The target was a MORN repeat protein from Kutzneria.

Target sequence: MKRIHVFLDDSELDDSLRLVHDGEPFTGELINTYGETLIFLETYRDGWRDGPRREWYEDGTLKAEGMSRHSVAVGTHRRWHHNGRLAVEKVFDDEGDLISEQHWDSNGAPESFRSVGMPE

Starting nanobody sequence: QVQLQESGGGLVQPGGSLRLSCAASGRGVRRLLMGWFRQAPGKGREFVASIDWIDGDTDYTDSVKGRFTISRDNAKNTMYLQMNNLKPEDTATYYCARGLGSSWELDEEEVDHWGQGTQVTVSS

All structures and outcomes described here were computed predictions, not laboratory measurements.

## Variant 1: T58R and L100E

With T58R in CDR2 and L100E in CDR3, computed binding went down sharply from that of the starting design. Binder L100 had rested against target F7, while binder T58 only grazed target K90. The variant could not be placed reliably, so its contacts were unknown. Putting a charge beside an aromatic ring may have been costly, but the two changes were not separated.

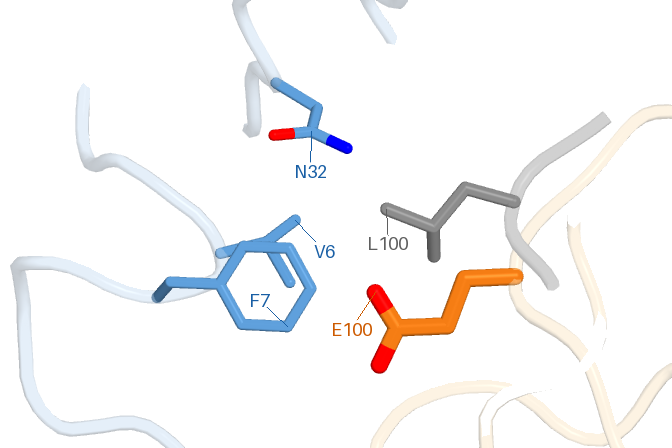
L100E near target V6, F7 and N32, with the old side chain in gray, the new one in orange and target residues in blue. Only one of the repeated predictions is pictured each time, with dashes for its possible hydrogen bonds; the discussion ignores those that don't recur across predictions.

## Variant 2: R30L

The CDR1 change R30L was predicted to bind better than the start. Arginine had hydrogen-bonded to target S11 and the backbone of target V6, D9 and S11. Leucine instead lay against target E12 and L13, suggesting that nonpolar packing suited this site better than hydrogen bonds that compete with water. Elsewhere, binder W104 gained contact with target R53, binder D57 lost its salt bridge to target K90, and binder D59 no longer sat near the like charge of target E101. R30L was carried forward.

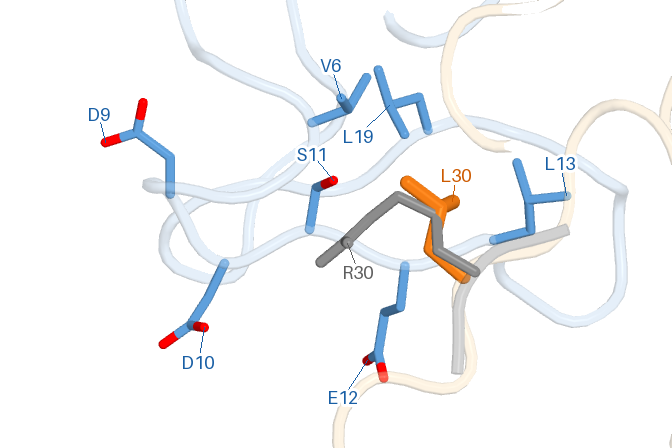
R30L beside target V6, D9, S11, E12 and L13.

## Variant 3: G101R and E105Y

Together, the CDR3 changes G101R and E105Y left computed binding about level with the best design so far. Binder G101 had made only glancing contacts, whereas arginine reached target I39 and formed a salt bridge with target E58. Tyrosine at binder position 105 still lay against target R79 but lacked glutamate's salt bridge to it. Gains and losses may have balanced, and neither change was kept.

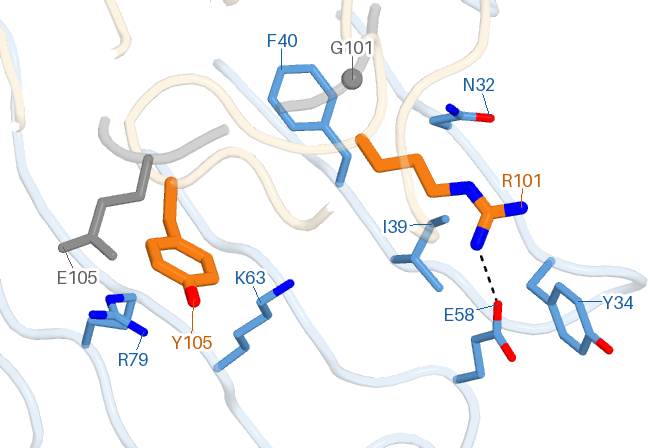
G101R and E105Y among target I39, F40, E58, K63 and R79.

## Variant 4: G101D

The modelled interaction got much weaker with G101D in CDR3. Like glycine, aspartate only brushed target F40 and E55, but the pose shifted, separating binder L32, I54 and L100 from target F40, Y44 and V6, respectively. An added carboxylate near target E55 may have caused repulsion.

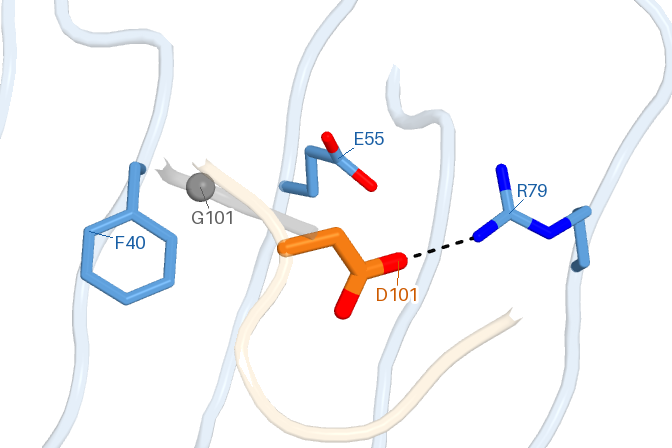
G101D near target F40, E55 and R79, with the old binder superimposed on the new pose.

## Variant 5: I54V

I54V, in CDR2, was predicted to bind far worse. Isoleucine had contacted target L13, Y44 and R49; valine, shorter by a carbon, retained L13 and R49 but no longer reached Y44. Binder W104 also exchanged target R53 for target K90. The large penalty for so conservative a change suggested that reaching the tyrosine mattered.

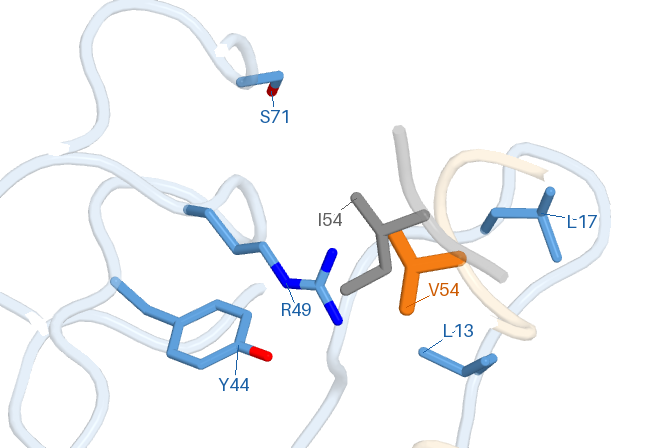
I54V with target L13, L17, Y44, R49 and S71.

## Variant 6: W53V

Computed binding fell steeply with the CDR2 change W53V. The broad tryptophan ring had leaned on target L13, while valine scarcely reached target L13 or L17. Contacts with target F40 and Y44 also disappeared, as did the hydrogen bond from binder framework residue N74 to the backbone of target D14. The ring's bulk probably helped seat the surrounding interface.

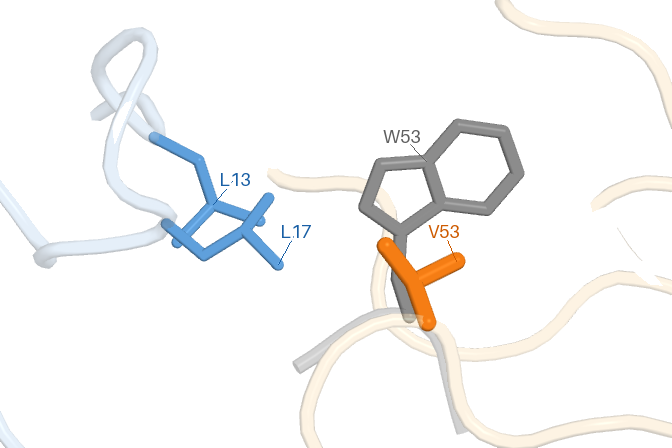
W53V next to target L13 and L17.

## Variant 7: S103Q and W104S

Combining S103Q and W104S in CDR3 weakened the modelled interaction. Binder S103 had hydrogen-bonded to target E42 and R53 and, through its backbone, to target E55; glutamine merely rested against R53. Binder W104 had covered target R53, G66 and H77, whereas serine made a hydrogen bond to target R79. Binder I54 also lost target Y44. Losing the polar network, the aromatic surface or both could explain the result.

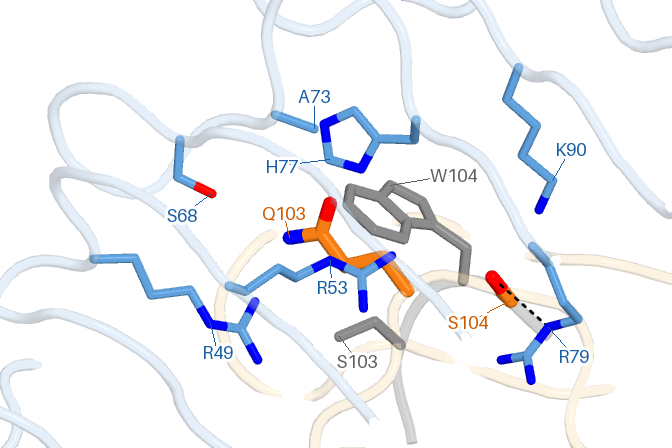
S103Q and W104S near target R53, H77 and R79, with the old binder superimposed on the new pose.

## Variant 8: G101R

On its own, G101R was predicted to bind worse than the best design so far. Unlike glycine, this CDR3 arginine pressed against target I39 and E55 and hydrogen-bonded to the backbone of target I39 and W56. However, it approached the positive charge of target K63, while binder L100 lost target V6 and binder W104 lost target R53. As aspartate had also fared poorly, the position may accommodate side chains badly. Comparison with variant 3 suggested that E105Y had offset the arginine's cost there.

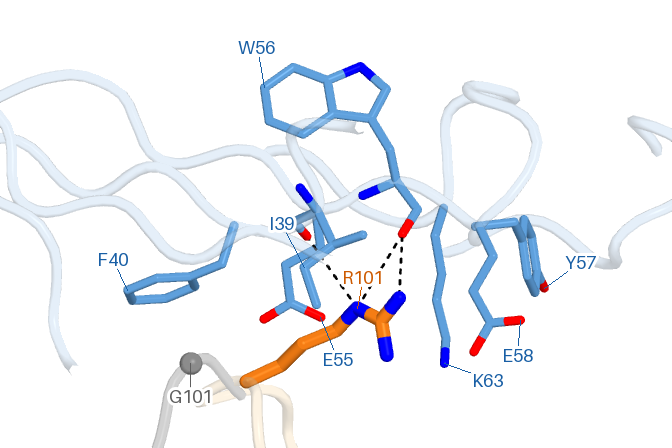
G101R among target I39, E55, W56, E58 and K63.

## Variant 9: D107Y

With D107Y in CDR3, computed binding went down by a wide margin. Aspartate had formed a salt bridge with target K63; the neutral tyrosine lay against target R79 instead, and binder L30 lost contact with target E12. Aromatic packing apparently could not replace the charge pair.

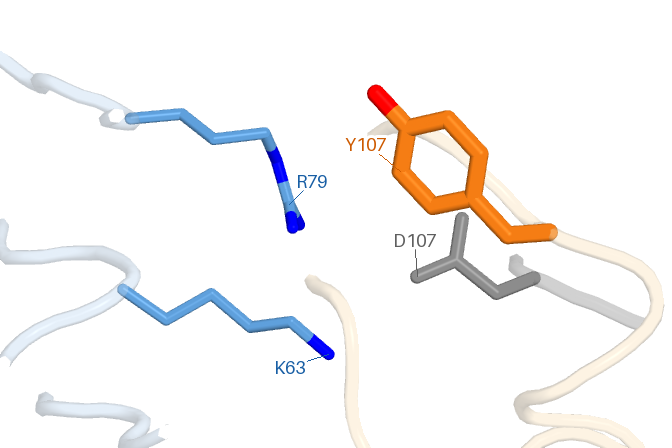
D107Y with target K63 and R79.

## Variant 10: L30F

The CDR1 change L30F made the modelled interaction much weaker. Phenylalanine kept leucine's contacts with target E12 and L13 and added target V6, L19 and L30. Yet binder I54 lost target Y44, binder W104 moved from target R53 toward R79 and K90, and the salt bridge between binder D107 and target K63 broke. The larger ring may have gained local packing at the expense of the overall fit.

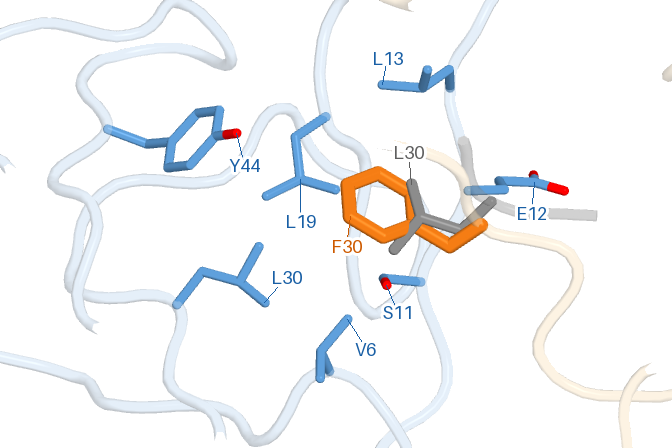
Binder L30F among target V6, E12, L13, L19, L30 and Y44.

## Variant 11: D55L

The variant carrying D55L in CDR2 was predicted to bind far worse. Aspartate's salt bridge with target R49 vanished, and leucine only skimmed target S71. Binder L30, I54 and L100 also came away from target E12, Y44 and F7, respectively. The charge pair probably anchored CDR2 in a way that a nonpolar residue of similar size could not.

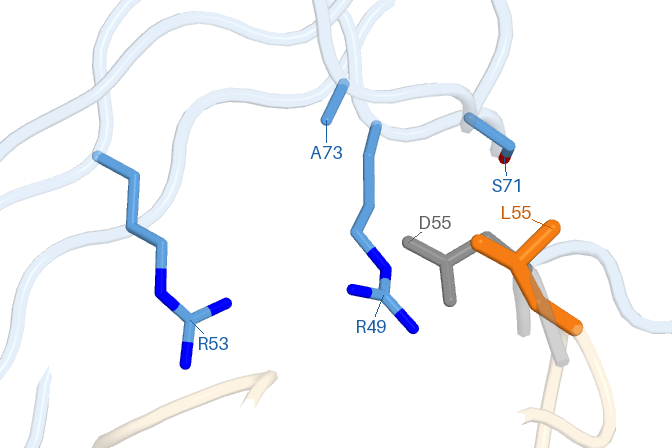
D55L near target R49, R53, S71 and A73.

## Variant 12: L30I and L100M

Computed binding went down when L30I in CDR1 was paired with L100M in CDR3. Isoleucine hardly reached target L13, where leucine had met both E12 and L13. Methionine contacted target I39 in place of V6 and F7. Both changes preserved hydrophobicity, which pointed to side-chain shape, although neither could be blamed individually.

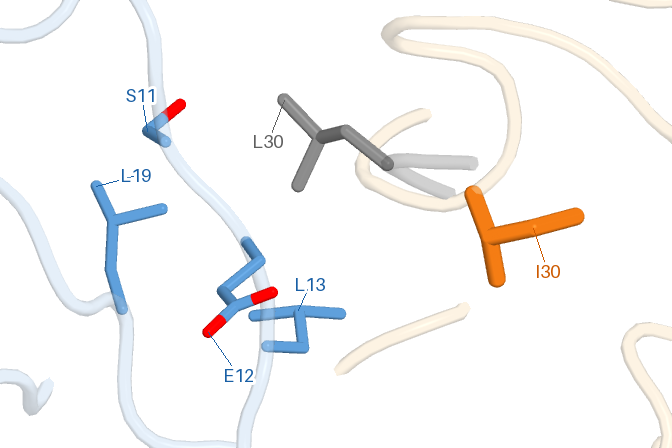
L30I beside target S11, E12, L13 and L19.

## Variant 13: D112E

The modelled interaction got weaker with D112E in CDR3. Both acids lay against target F7, and new contacts appeared elsewhere, including a salt bridge between binder E110 and target R79. The contacts did not explain the decline.

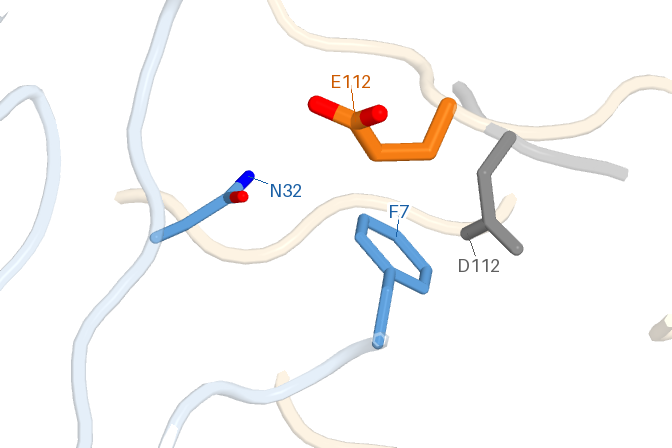
D112E next to target F7 and N32.

## Variant 14: D57R and D107E

D57R in CDR2 with D107E in CDR3 left computed binding essentially unchanged. Binder D57 had lacked a consistent partner, and arginine there reached target F92. Glutamate at binder position 107 preserved the salt bridge to target K63, consistent with charge mattering more than length. Neither change was retained.

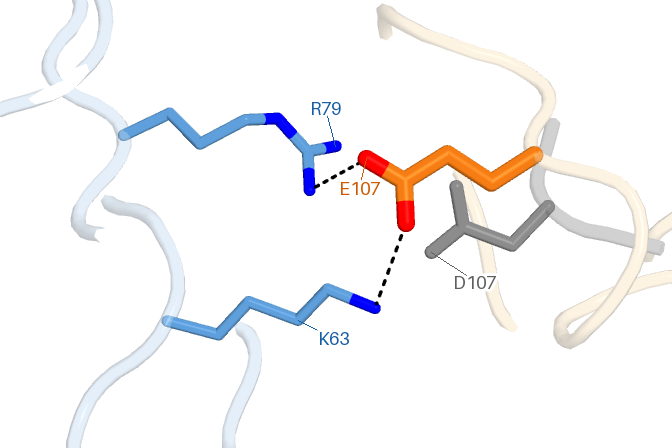
D107E with target K63 and R79.

## Variant 15: G28N and V29L

The CDR1 pair G28N and V29L was predicted to bind better than the best design so far. Neither position made lasting contact with the target, before or after. Elsewhere, binder L32 gained packing against target L30 and binder S103 gained a hydrogen bond to target E55, while binder W104 lost target R53. The benefit may have come indirectly from the shape of CDR1 and could not be assigned to either change alone. Both were carried forward with R30L.

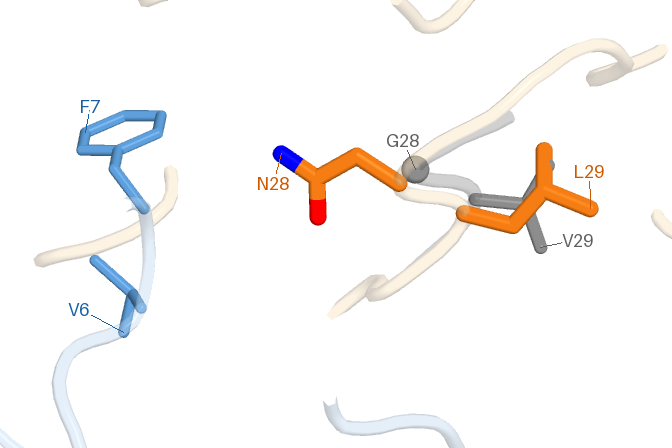
G28N and V29L shown with target V6 and F7.

## Variant 16: N28T and L32Y

With N28T and L32Y in CDR1, computed binding dropped far below that of variant 15. Threonine, like asparagine, found no stable target partner. Binder L32 had spanned target L30 and F40, but tyrosine kept only F40. Binder W53 and L100 lost target L13 and V6, respectively, and the backbone of binder S103 lost its hydrogen bond to target E55. Crowding by the larger, more polar tyrosine was plausible, though N28T could also have altered the loop.

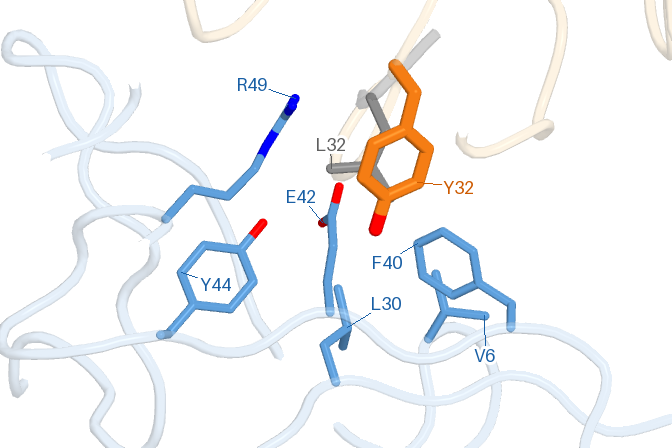
L32Y among target V6, L30, F40, E42 and Y44.

## Final design and target preferences

The best design overall was variant 15, carrying G28N, V29L and R30L. It was predicted to bind far better than the start, with a confidently modelled interface.

Final sequence: QVQLQESGGGLVQPGGSLRLSCAASGRNLLRLLMGWFRQAPGKGREFVASIDWIDGDTDYTDSVKGRFTISRDNAKNTMYLQMNNLKPEDTATYYCARGLGSSWELDEEEVDHWGQGTQVTVSS

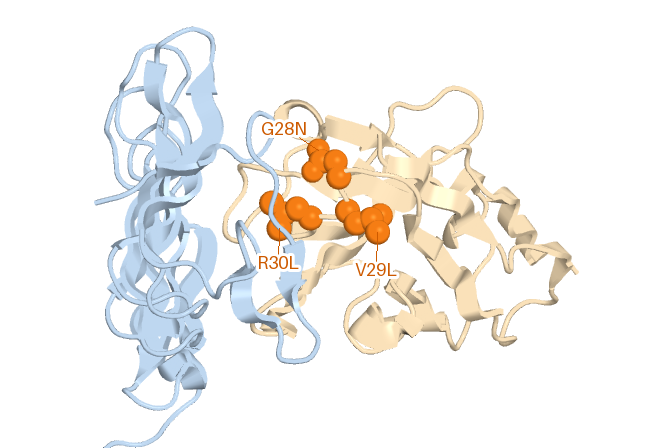
The whole final complex, with the target in pale blue, the binder in pale orange and side chains that differ from the start as orange spheres.

The predictions favored closely fitted hydrophobic side chains over target V6, F7, L13, L30, F40 and Y44. On the binder, these were leucines at 30, 32 and 100, a large aromatic at 53 and isoleucine at 54. Every variant that lost the contact between binder I54 and target Y44 was predicted to bind worse.

The target's basic residues were best matched by acids: binder D52 and D55 at target R49, D52 also at target R53, and binder D107 and E110 at target K63. Glutamate appeared acceptable at binder position 107, and the salt bridge from binder E105 seemed less critical, though each was tested only in a pair. The favored binder also kept glycine at 101, a small hydrogen-bonding serine at 103, tryptophan at 104 against target H77, and the N28 and L29 pair in CDR1.

The predictions disfavored shrinking binder positions 53 or 54, replacing the acids at 55 or 107 with leucine or tyrosine, respectively, adding a charge at 101 alone, lengthening D112 or placing phenylalanine at 30. Extra local contacts did not ensure better computed binding, particularly when packing or salt bridges elsewhere were lost.